# Recognition of a ribonuclease 3 domain by an antibody Fv

The target was the DRBM domain of Staphylococcus epidermidis ribonuclease 3: DFKTQFQEYVHSQNKGDVTYQLIKEEGPAHHRLFTSEVILENKAVAEGKGKTKKESEQKAAEQAYKLMKN

The starting Fv, with heavy (HC) and light (LC) chains each numbered sequentially, was: VH: QVQLVESGGGVVRPGRSLRLSCAASGFTISDYYLNWVRQAPGKGLEWVAYIRRGGSPKYYRDSVKGRFTISRDDSKNTLYLQMNSLRTEDTAVYYCAREEDVTEEELIVLTTIAVWGLGTTVTVSS VL: DIVMTQSPLSLSVTPGEPASISCRSSQSLNYFPPLDRVDWYLQKPGHSPQLLIYLASDRASGVPDRFSGSGSGTEYTLKISRVEAEDVGVYYCMQNLVTPLTFGQGTKLEIK

This is the structural model for those sequences.
């Protein structure tokens, strides 16, 4: 679970609070695409897309986690 | 050509209100992170407020929280700063400023204040 | 709030000579692996600020290569290899890691 992994990493580094924001929802009702940003201390770090809001948040967290670990 | 032009400054007494406007041209403001930054006479730069793209989350320096409201009207391509309960220490030139994404990675968000307006002067005095 | 401390607060430079401005932060500005969230601005007399350097070392579009930035952690430097008359103004570092965004006090550069 990348949301959990990223939150734990950020906490371990004393980098502050992690939140998420849905920034876009598009497409027809049976094929929605959600875009969410992951935010660290009021600044966006990465975005992700998914078929649900939760999936878009998980994808954003994955991108942020990969960036921060590397 | 990208341009930001502030207006709405003036001289007011403490406790009064002003609304600053920032007219944008050459780009669509809803796609960008936007800031207000101020500079008191003879002093350095001081960040005031920022609004993320999409228009929802707004952030403020502590000294203006509860008194100032940043907002935008996408149909007018205009950023606003509503300043209530003004104090003498709010006296400054106010700049609006646009952030630009400086990363080449599609899903990574790294932005920096890059485009500045011309400034509008607010003087709060009795 | 992260405090940004610039030194010197003013300097006077003979045209063609180098200049160096330092900026120290009250806490690390390291963001992700090699990236530090420090930006540098020049405010020429009577003008709005303009971006010179972002991410500690990357030059903004249109900025001459005589400007360079370096540093990591809590210590950052802006260098001008050969100062020209149009470089006069006040230089600011800014941390861009967390809100509130904070600037250094400024360094006024003058020509001797």
């Amino acid at each position: 679970d990348f949301k959990t992994q990223f939150q734990e990493y950020v906490h371990s580094q004393n980098k502050g609070d992690v939140t998420y924001q849905l920034i876009k929802e598009e497409g027809p009702a049976h094929h929605r695409l959600f875009t969410s940003e992951v935010i660290l201390e009021n600044k966006a770090v990465a975005e992700g897309k998914g078929k649900t809001k939760k999936e878009s948040e998980q994808k954003a967290a994955e991108q942020a986690y990969k960036l921060m670990k590397n | 050509q990208v341009q930001l032009v502030e207006s709405g400054g003036g001289v007011v007494r403490p406790g009064r209100s002003l609304r600053l406007s920032c007219a944008a041209s050459g780009f669509t403001i809803s796609d960008y992170y936007l800031n207000w930054v101020r500079q008191a006479p003879g002093k350095g730069l001081e960040w005031v407020a920022y609004i993320r793209r999409g228009g929802s989350p707004k952030y403020y320096r502590d000294s203006v929280k509860g008194r100032f409201t940043i907002s935008r009207d996408d149909s007018k391509n205009t950023l606003y700063l509503q300043m209530n309960s003004l104090r003498t220490e709010d006296t400054a030139v106010y700049y609006c400023a646009r952030e630009e994404d400086v990363t080449e990675e599609e899903l990574i968000v790294l932005t920096t204040i890059a485009v500045w307006g011309l400034g509008t002067t607010v003087t709060v005095s009795s | 709030d992260i405090v940004m401390t610039q030194s010197p607060l003013s300097l006077s430079v003979t045209p063609g000579e180098p200049a160096s401005i330092s900026c120290r932060s009250s806490q690390s500005l390291n963001y992700f692996p090699p990236l530090d969230r420090v930006d540098w601005y020049l405010q020429k007399p009577g003008h709005s600020p303009q971006l010179l350097i972002y991410l500690a070392s990357d030059r903004a579009s249109g900025v001459p290569d005589r400007f360079s930035g370096s540093g990591s952690g809590t210590e950052y430097t802006l260098k001008i290899s050969r100062v020209e008359a149009e470089d006069v103004g006040v230089y600011y570092c800014m941390q861009n890691l967390v809100t509130p965004l904070t600037f250094g006090q400024g360094t006024k550069l003058e020509i001797k």

All structures and binding outcomes here were computed, with no affinity measurements behind them.

## HC R52L and HC V109I

The mutant combining HC R52L and V109I was predicted to bind better than the starting Fv and became the template. In CDR-H2, leucine gave up arginine's hydrogen bond to target Q21 but still rested on I39. In CDR-H3, the larger isoleucine preserved the packing along target A44, V45 and A46 and the main-chain hydrogen bond with V45. Both changes plausibly suited these nonpolar strand residues, although neither was tested alone.

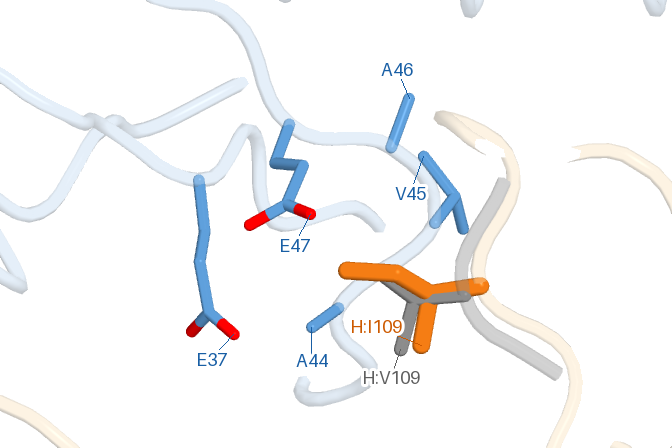
HC V109I beside target E37 and A44 to E47, with the old side chain gray, the new one orange and target residues blue. Throughout, dashed lines are the polar contacts of just the one model drawn; the text follows the consensus of the predictions, so the two can differ.

## LC Y31E

LC Y31E improved predicted binding and was carried forward. The CDR-L1 tyrosine had only grazed target K15 and L40, and glutamate made no lasting contact. Its neighbor LC F32, however, left target L67 and gained Y9, Q13 and K15, so the benefit may have come from reseating that ring.

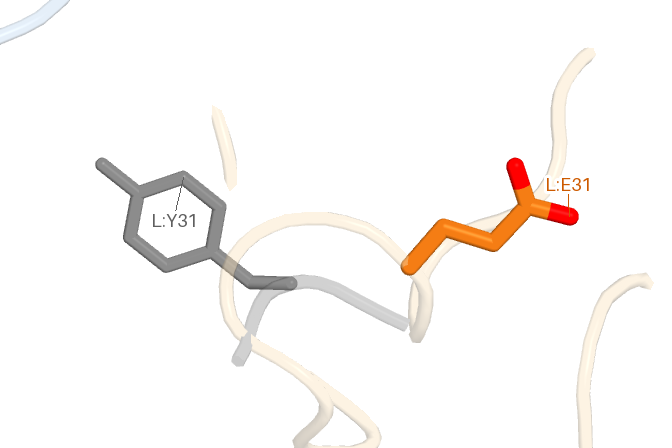
LC Y31E, with the old binder overlaid on the new pose and no target residue close enough to draw.

## HC E106G and LC F32Y

Together, HC E106G and LC F32Y were predicted to bind far worse than the template. HC position 106 only skimmed target E47 before and after. The tyrosine lost target V10 while retaining Y9, Q13, K15, L40 and M68. A poorly accommodated hydroxyl, a more flexible CDR-H3, or both could have been responsible.

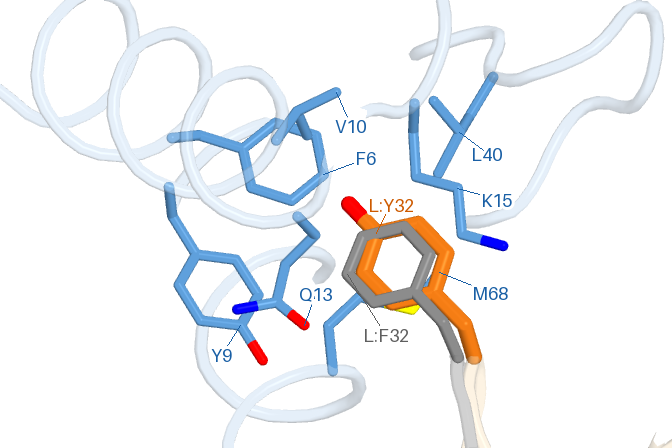
LC F32Y among target F6, Y9, V10, Q13, K15, L40 and M68.

## HC E105G

HC E105G underperformed in silico. Neither residue steadily touched the target, so contacts did not explain the loss. Glycine may have loosened CDR-H3 just ahead of its binding segment.

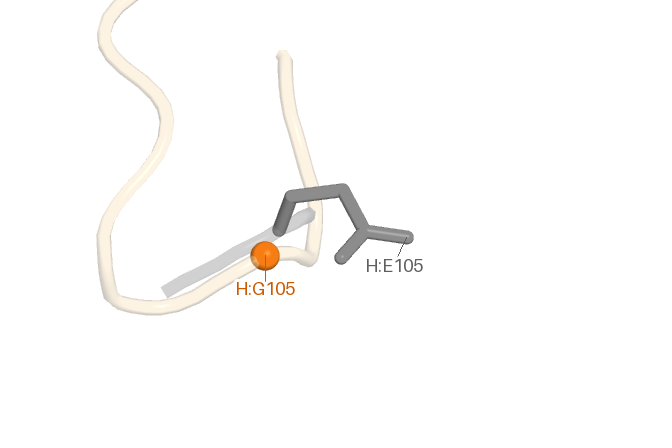
HC E105G, with no target residue near enough to show.

## HC G55E and LC F32Y

Predicted binding was reduced by HC G55E with LC F32Y. HC position 55, in CDR-H2, stayed at the fringe of target Q21 and L22. The tyrosine kept only target M68, and LC P33, LC P34 and HC I108 lost contacts too. A new salt bridge from LC E31 to target K15 apparently could not compensate.

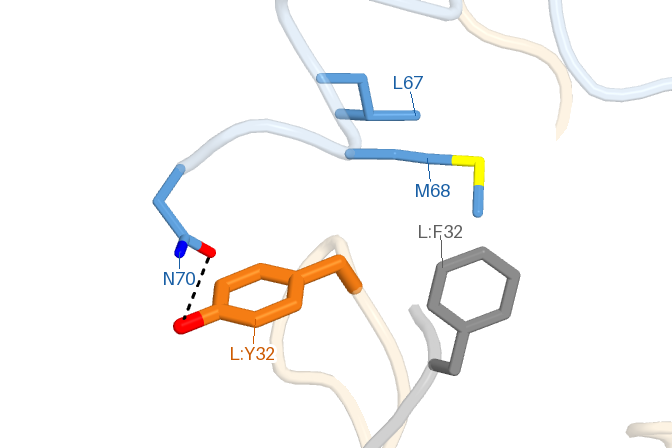
LC F32Y near target L67, M68 and N70, with the old binder overlaid on the new pose.

## HC G55E

Alone, HC G55E left predicted binding essentially unchanged and was not retained. A glancing contact with target Q21 became a backbone hydrogen bond, without evident benefit. This neutrality pointed to LC F32Y as the liability in the preceding mutant.

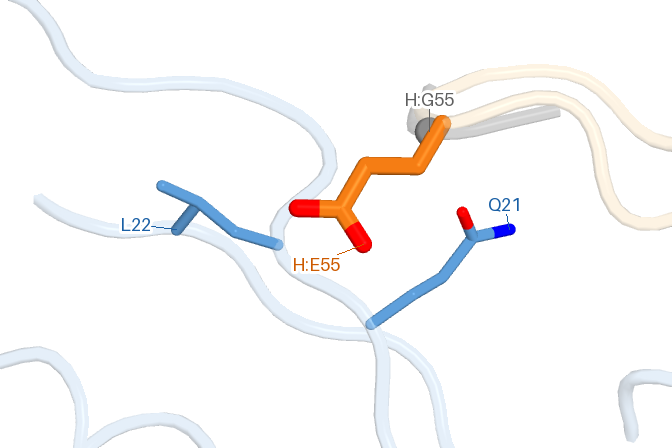
HC G55E beside target Q21 and L22.

## LC L35F

LC L35F performed about as well as the template in silico and was set aside. Phenylalanine leaned against the target's helical L67, which leucine had hardly reached. HC I108 and LC P33 already touched that residue, perhaps leaving little to gain.

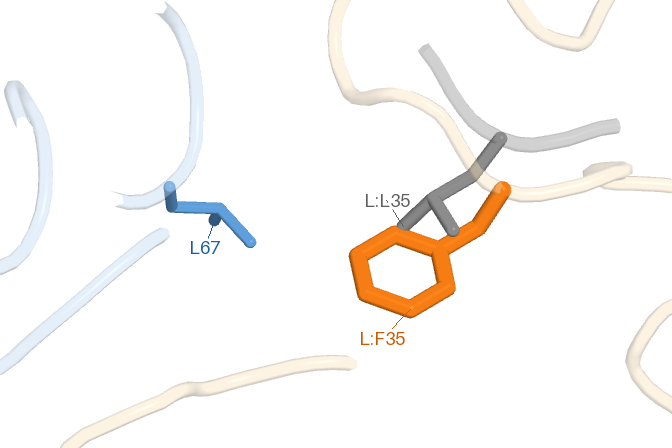
LC L35F beside target L67.

## HC L107I and LC F32Y

The pairing of HC L107I with LC F32Y was expected to hurt binding. Isoleucine preserved the main-chain hydrogen bond with target E47 and the contact with Q63. The tyrosine found a hydrogen bond to target E41 but lost Y9, V10, Q13 and L40, while the adjacent LC prolines also shed contacts. Trading packing for a polar bond may have been costly, although either change could have contributed.

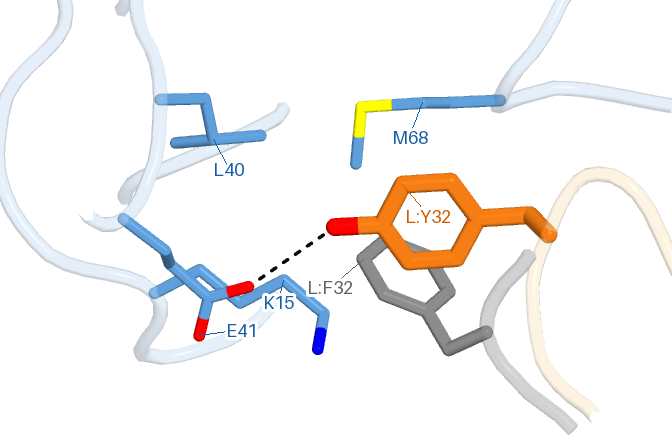
LC F32Y near target K15, L40, E41 and M68, with the old binder overlaid on the new pose.

## HC L52Y

HC L52Y sharply reduced predicted binding. Tyrosine kept the contact with target I39, reached A44 and hydrogen-bonded to the backbone of N42 and A44. Meanwhile, HC Y50 lost its own bond to the target N42 backbone. The bulky ring may therefore have made its new contacts by disrupting a better arrangement.

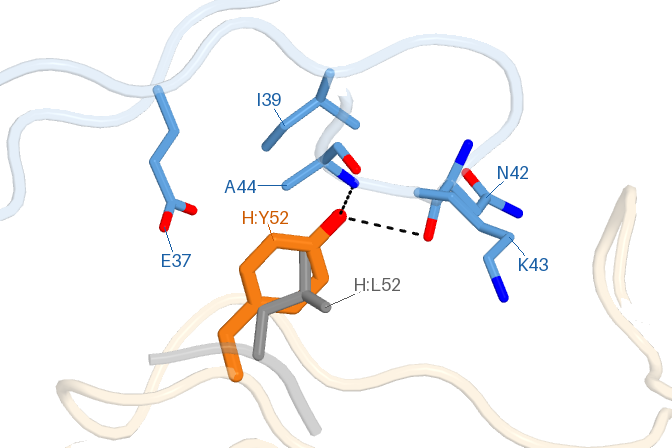
HC L52Y among target E37, I39, N42, K43 and A44.

## HC I108F

Predicted binding was about the same with HC I108F, and the template stood. Like isoleucine, the ring lay against Q63 and L67 on the target helix, and it also reached K66. The site seemed to accept extra bulk without rewarding it.

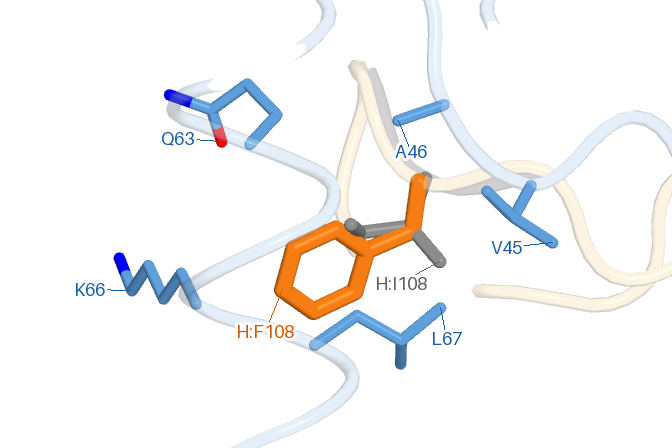
HC I108F near target V45, A46, Q63, K66 and L67.

## HC G55E and LC P33E

The mutant carrying HC G55E and LC P33E underperformed in silico. HC E55 merely brushed target Q21, while LC E33 kept target M68 but ceded L67 to LC P34. Since HC G55E alone was neutral, the proline's replacement was the likelier cause: it removed a loop constraint and put a charge against nonpolar side chains.

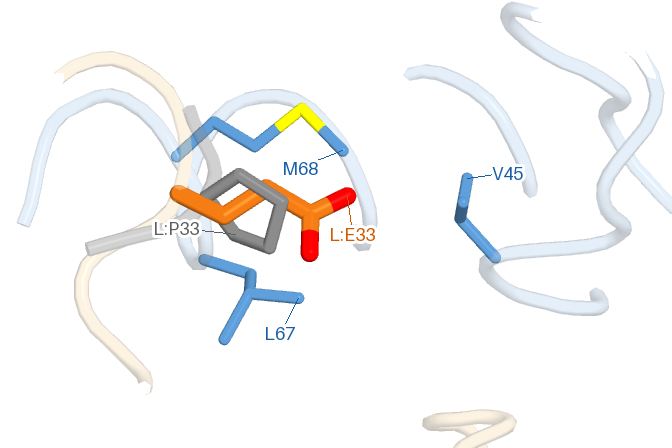
LC P33E near target V45, L67 and M68.

## LC P34G

With LC P34G, the Fv was predicted to bind worse. Proline's contacts with target M68 and N70 vanished, and LC F32 slipped from target Y9, Q13 and K15 back to L67. This reversed the shift seen with LC Y31E, suggesting that the rigid proline helped position the ring.

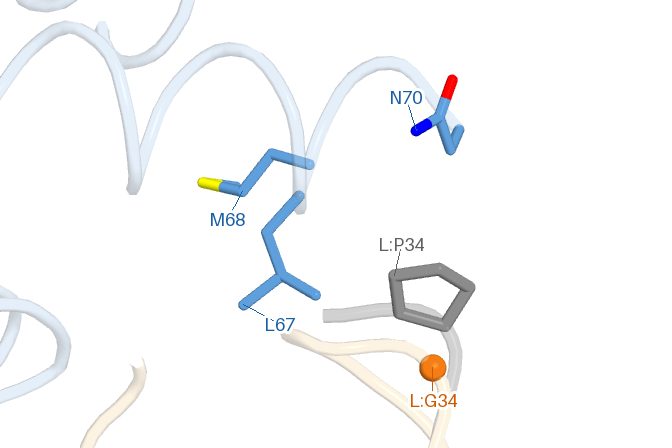
LC P34G near target L67, M68 and N70.

## HC G55E and HC E105G

Combining HC G55E with E105G reduced predicted binding. HC E55 formed a backbone hydrogen bond to target Q21 and touched L22, while HC position 105 still had no stable partner. The outcome echoed HC E105G alone, with no apparent rescue from the added contacts.

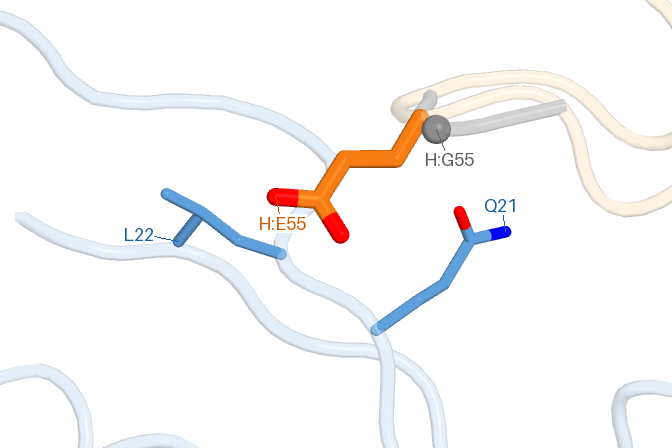
HC G55E alongside target Q21 and L22.

## HC G55I and HC I108L

HC G55I with I108L was expected to hurt binding. Isoleucine settled against target L22, which glycine had scarcely touched, and leucine maintained the contacts with target Q63 and L67. The contacts offered no clear explanation, and the two changes could not be separated.

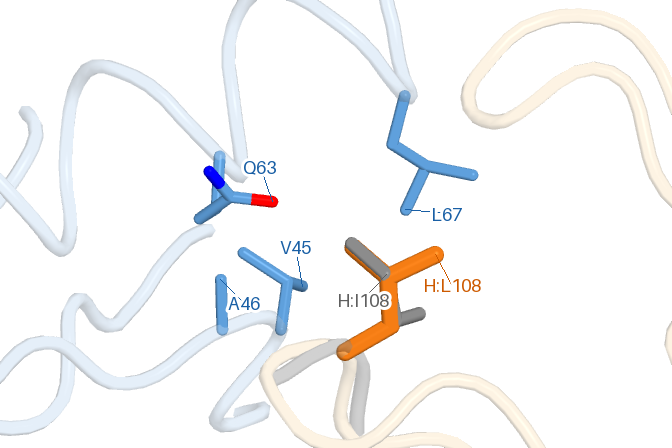
HC I108L near target V45, A46, Q63 and L67.

## HC I109F and LC F32R

The mutant with HC I109F and LC F32R underperformed severely in silico. Neither new residue could be placed reliably. In the template, HC I109 lay along the target's A44 to A46 strand and LC F32 occupied a largely nonpolar patch. Crowding at the former or charge at the latter might have disrupted the fit.

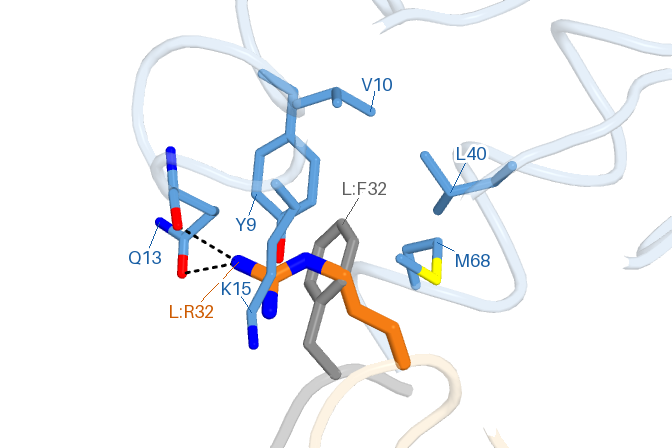
LC F32R with target Y9, V10, Q13, K15, L40 and M68.

## HC G55E and HC L107I

Predicted binding fell with HC G55E and L107I. HC E55 made its backbone hydrogen bond to target Q21, and isoleucine retained leucine's interactions with target E47 and Q63. The neutrality of HC G55E alone implicated isoleucine, though no lost contact accounted for it. Branching nearer the backbone may have fitted less comfortably.

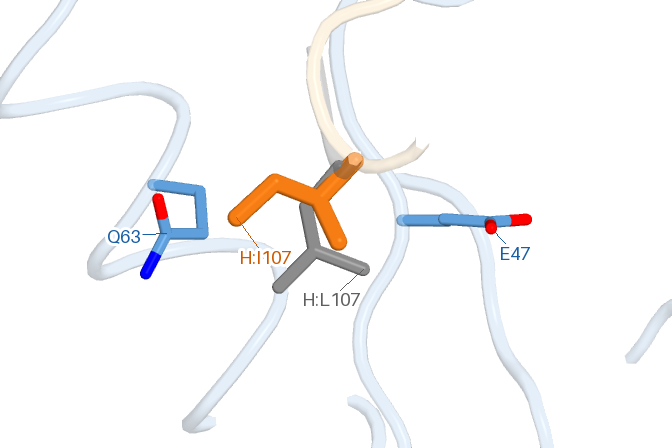
HC L107I beside target E47 and Q63.

## HC S30R and HC G55E

HC S30R with G55E outperformed the template in silico, and both changes were kept. HC E55 rested against target Q21 and made a backbone hydrogen bond to it, and HC L107 gained packing against target E47. Comparison with HC G55E alone pointed to the CDR-H1 arginine, at least in this pairing, yet like serine it made no steady target contact. Longer-range attraction to target E37 and E47 was one untested possibility.

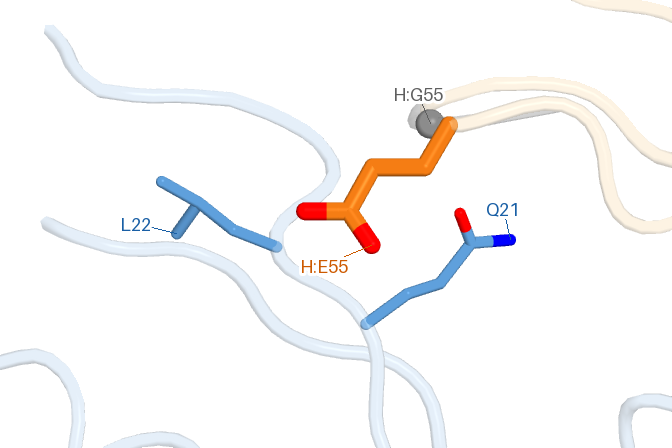
HC G55E next to target Q21 and L22.

## The resulting Fv

The best design carried HC S30R, R52L, G55E and V109I with LC Y31E. It was predicted to bind far better than the starting Fv, with moderate confidence in the modelled interface.

Its sequence was: VH: QVQLVESGGGVVRPGRSLRLSCAASGFTIRDYYLNWVRQAPGKGLEWVAYILRGESPKYYRDSVKGRFTISRDDSKNTLYLQMNSLRTEDTAVYYCAREEDVTEEELIILTTIAVWGLGTTVTVSS VL: DIVMTQSPLSLSVTPGEPASISCRSSQSLNEFPPLDRVDWYLQKPGHSPQLLIYLASDRASGVPDRFSGSGSGTEYTLKISRVEAEDVGVYYCMQNLVTPLTFGQGTKLEIK

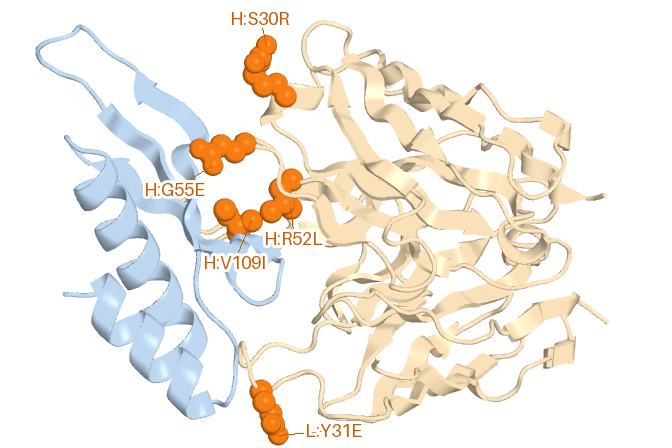
The final complex, with the target pale blue, the binder pale orange and side chains differing from the start as orange spheres.

## What the predictions favored

The favored interface paired the CDR-H3 backbone with a target strand, HC L107 to E47 and HC I109 to V45. Leucine appeared preferable to isoleucine at HC 107, while HC 108 accepted isoleucine or phenylalanine against the helix. Aliphatic residues at HC 52 and 109 were favored as a pair. Polar contacts, present at start and finish but never varied, joined HC R53 to target E37 and E47, HC Y33 to E37, HC Y50 and LC T99 to N42, and LC N96 to K43.

In CDR-L1, the predictions favored phenylalanine at LC 32, spanning the target helices, with glutamate before it and prolines at 33 and 34. They argued against tyrosine at HC 52 or LC 32, glycine at HC 105 or LC 34, probably glutamate at LC 33, and the combination of HC F109 with LC R32. Added contacts alone were a poor guide to predicted binding, and preserving loop shape and existing packing appeared to matter more.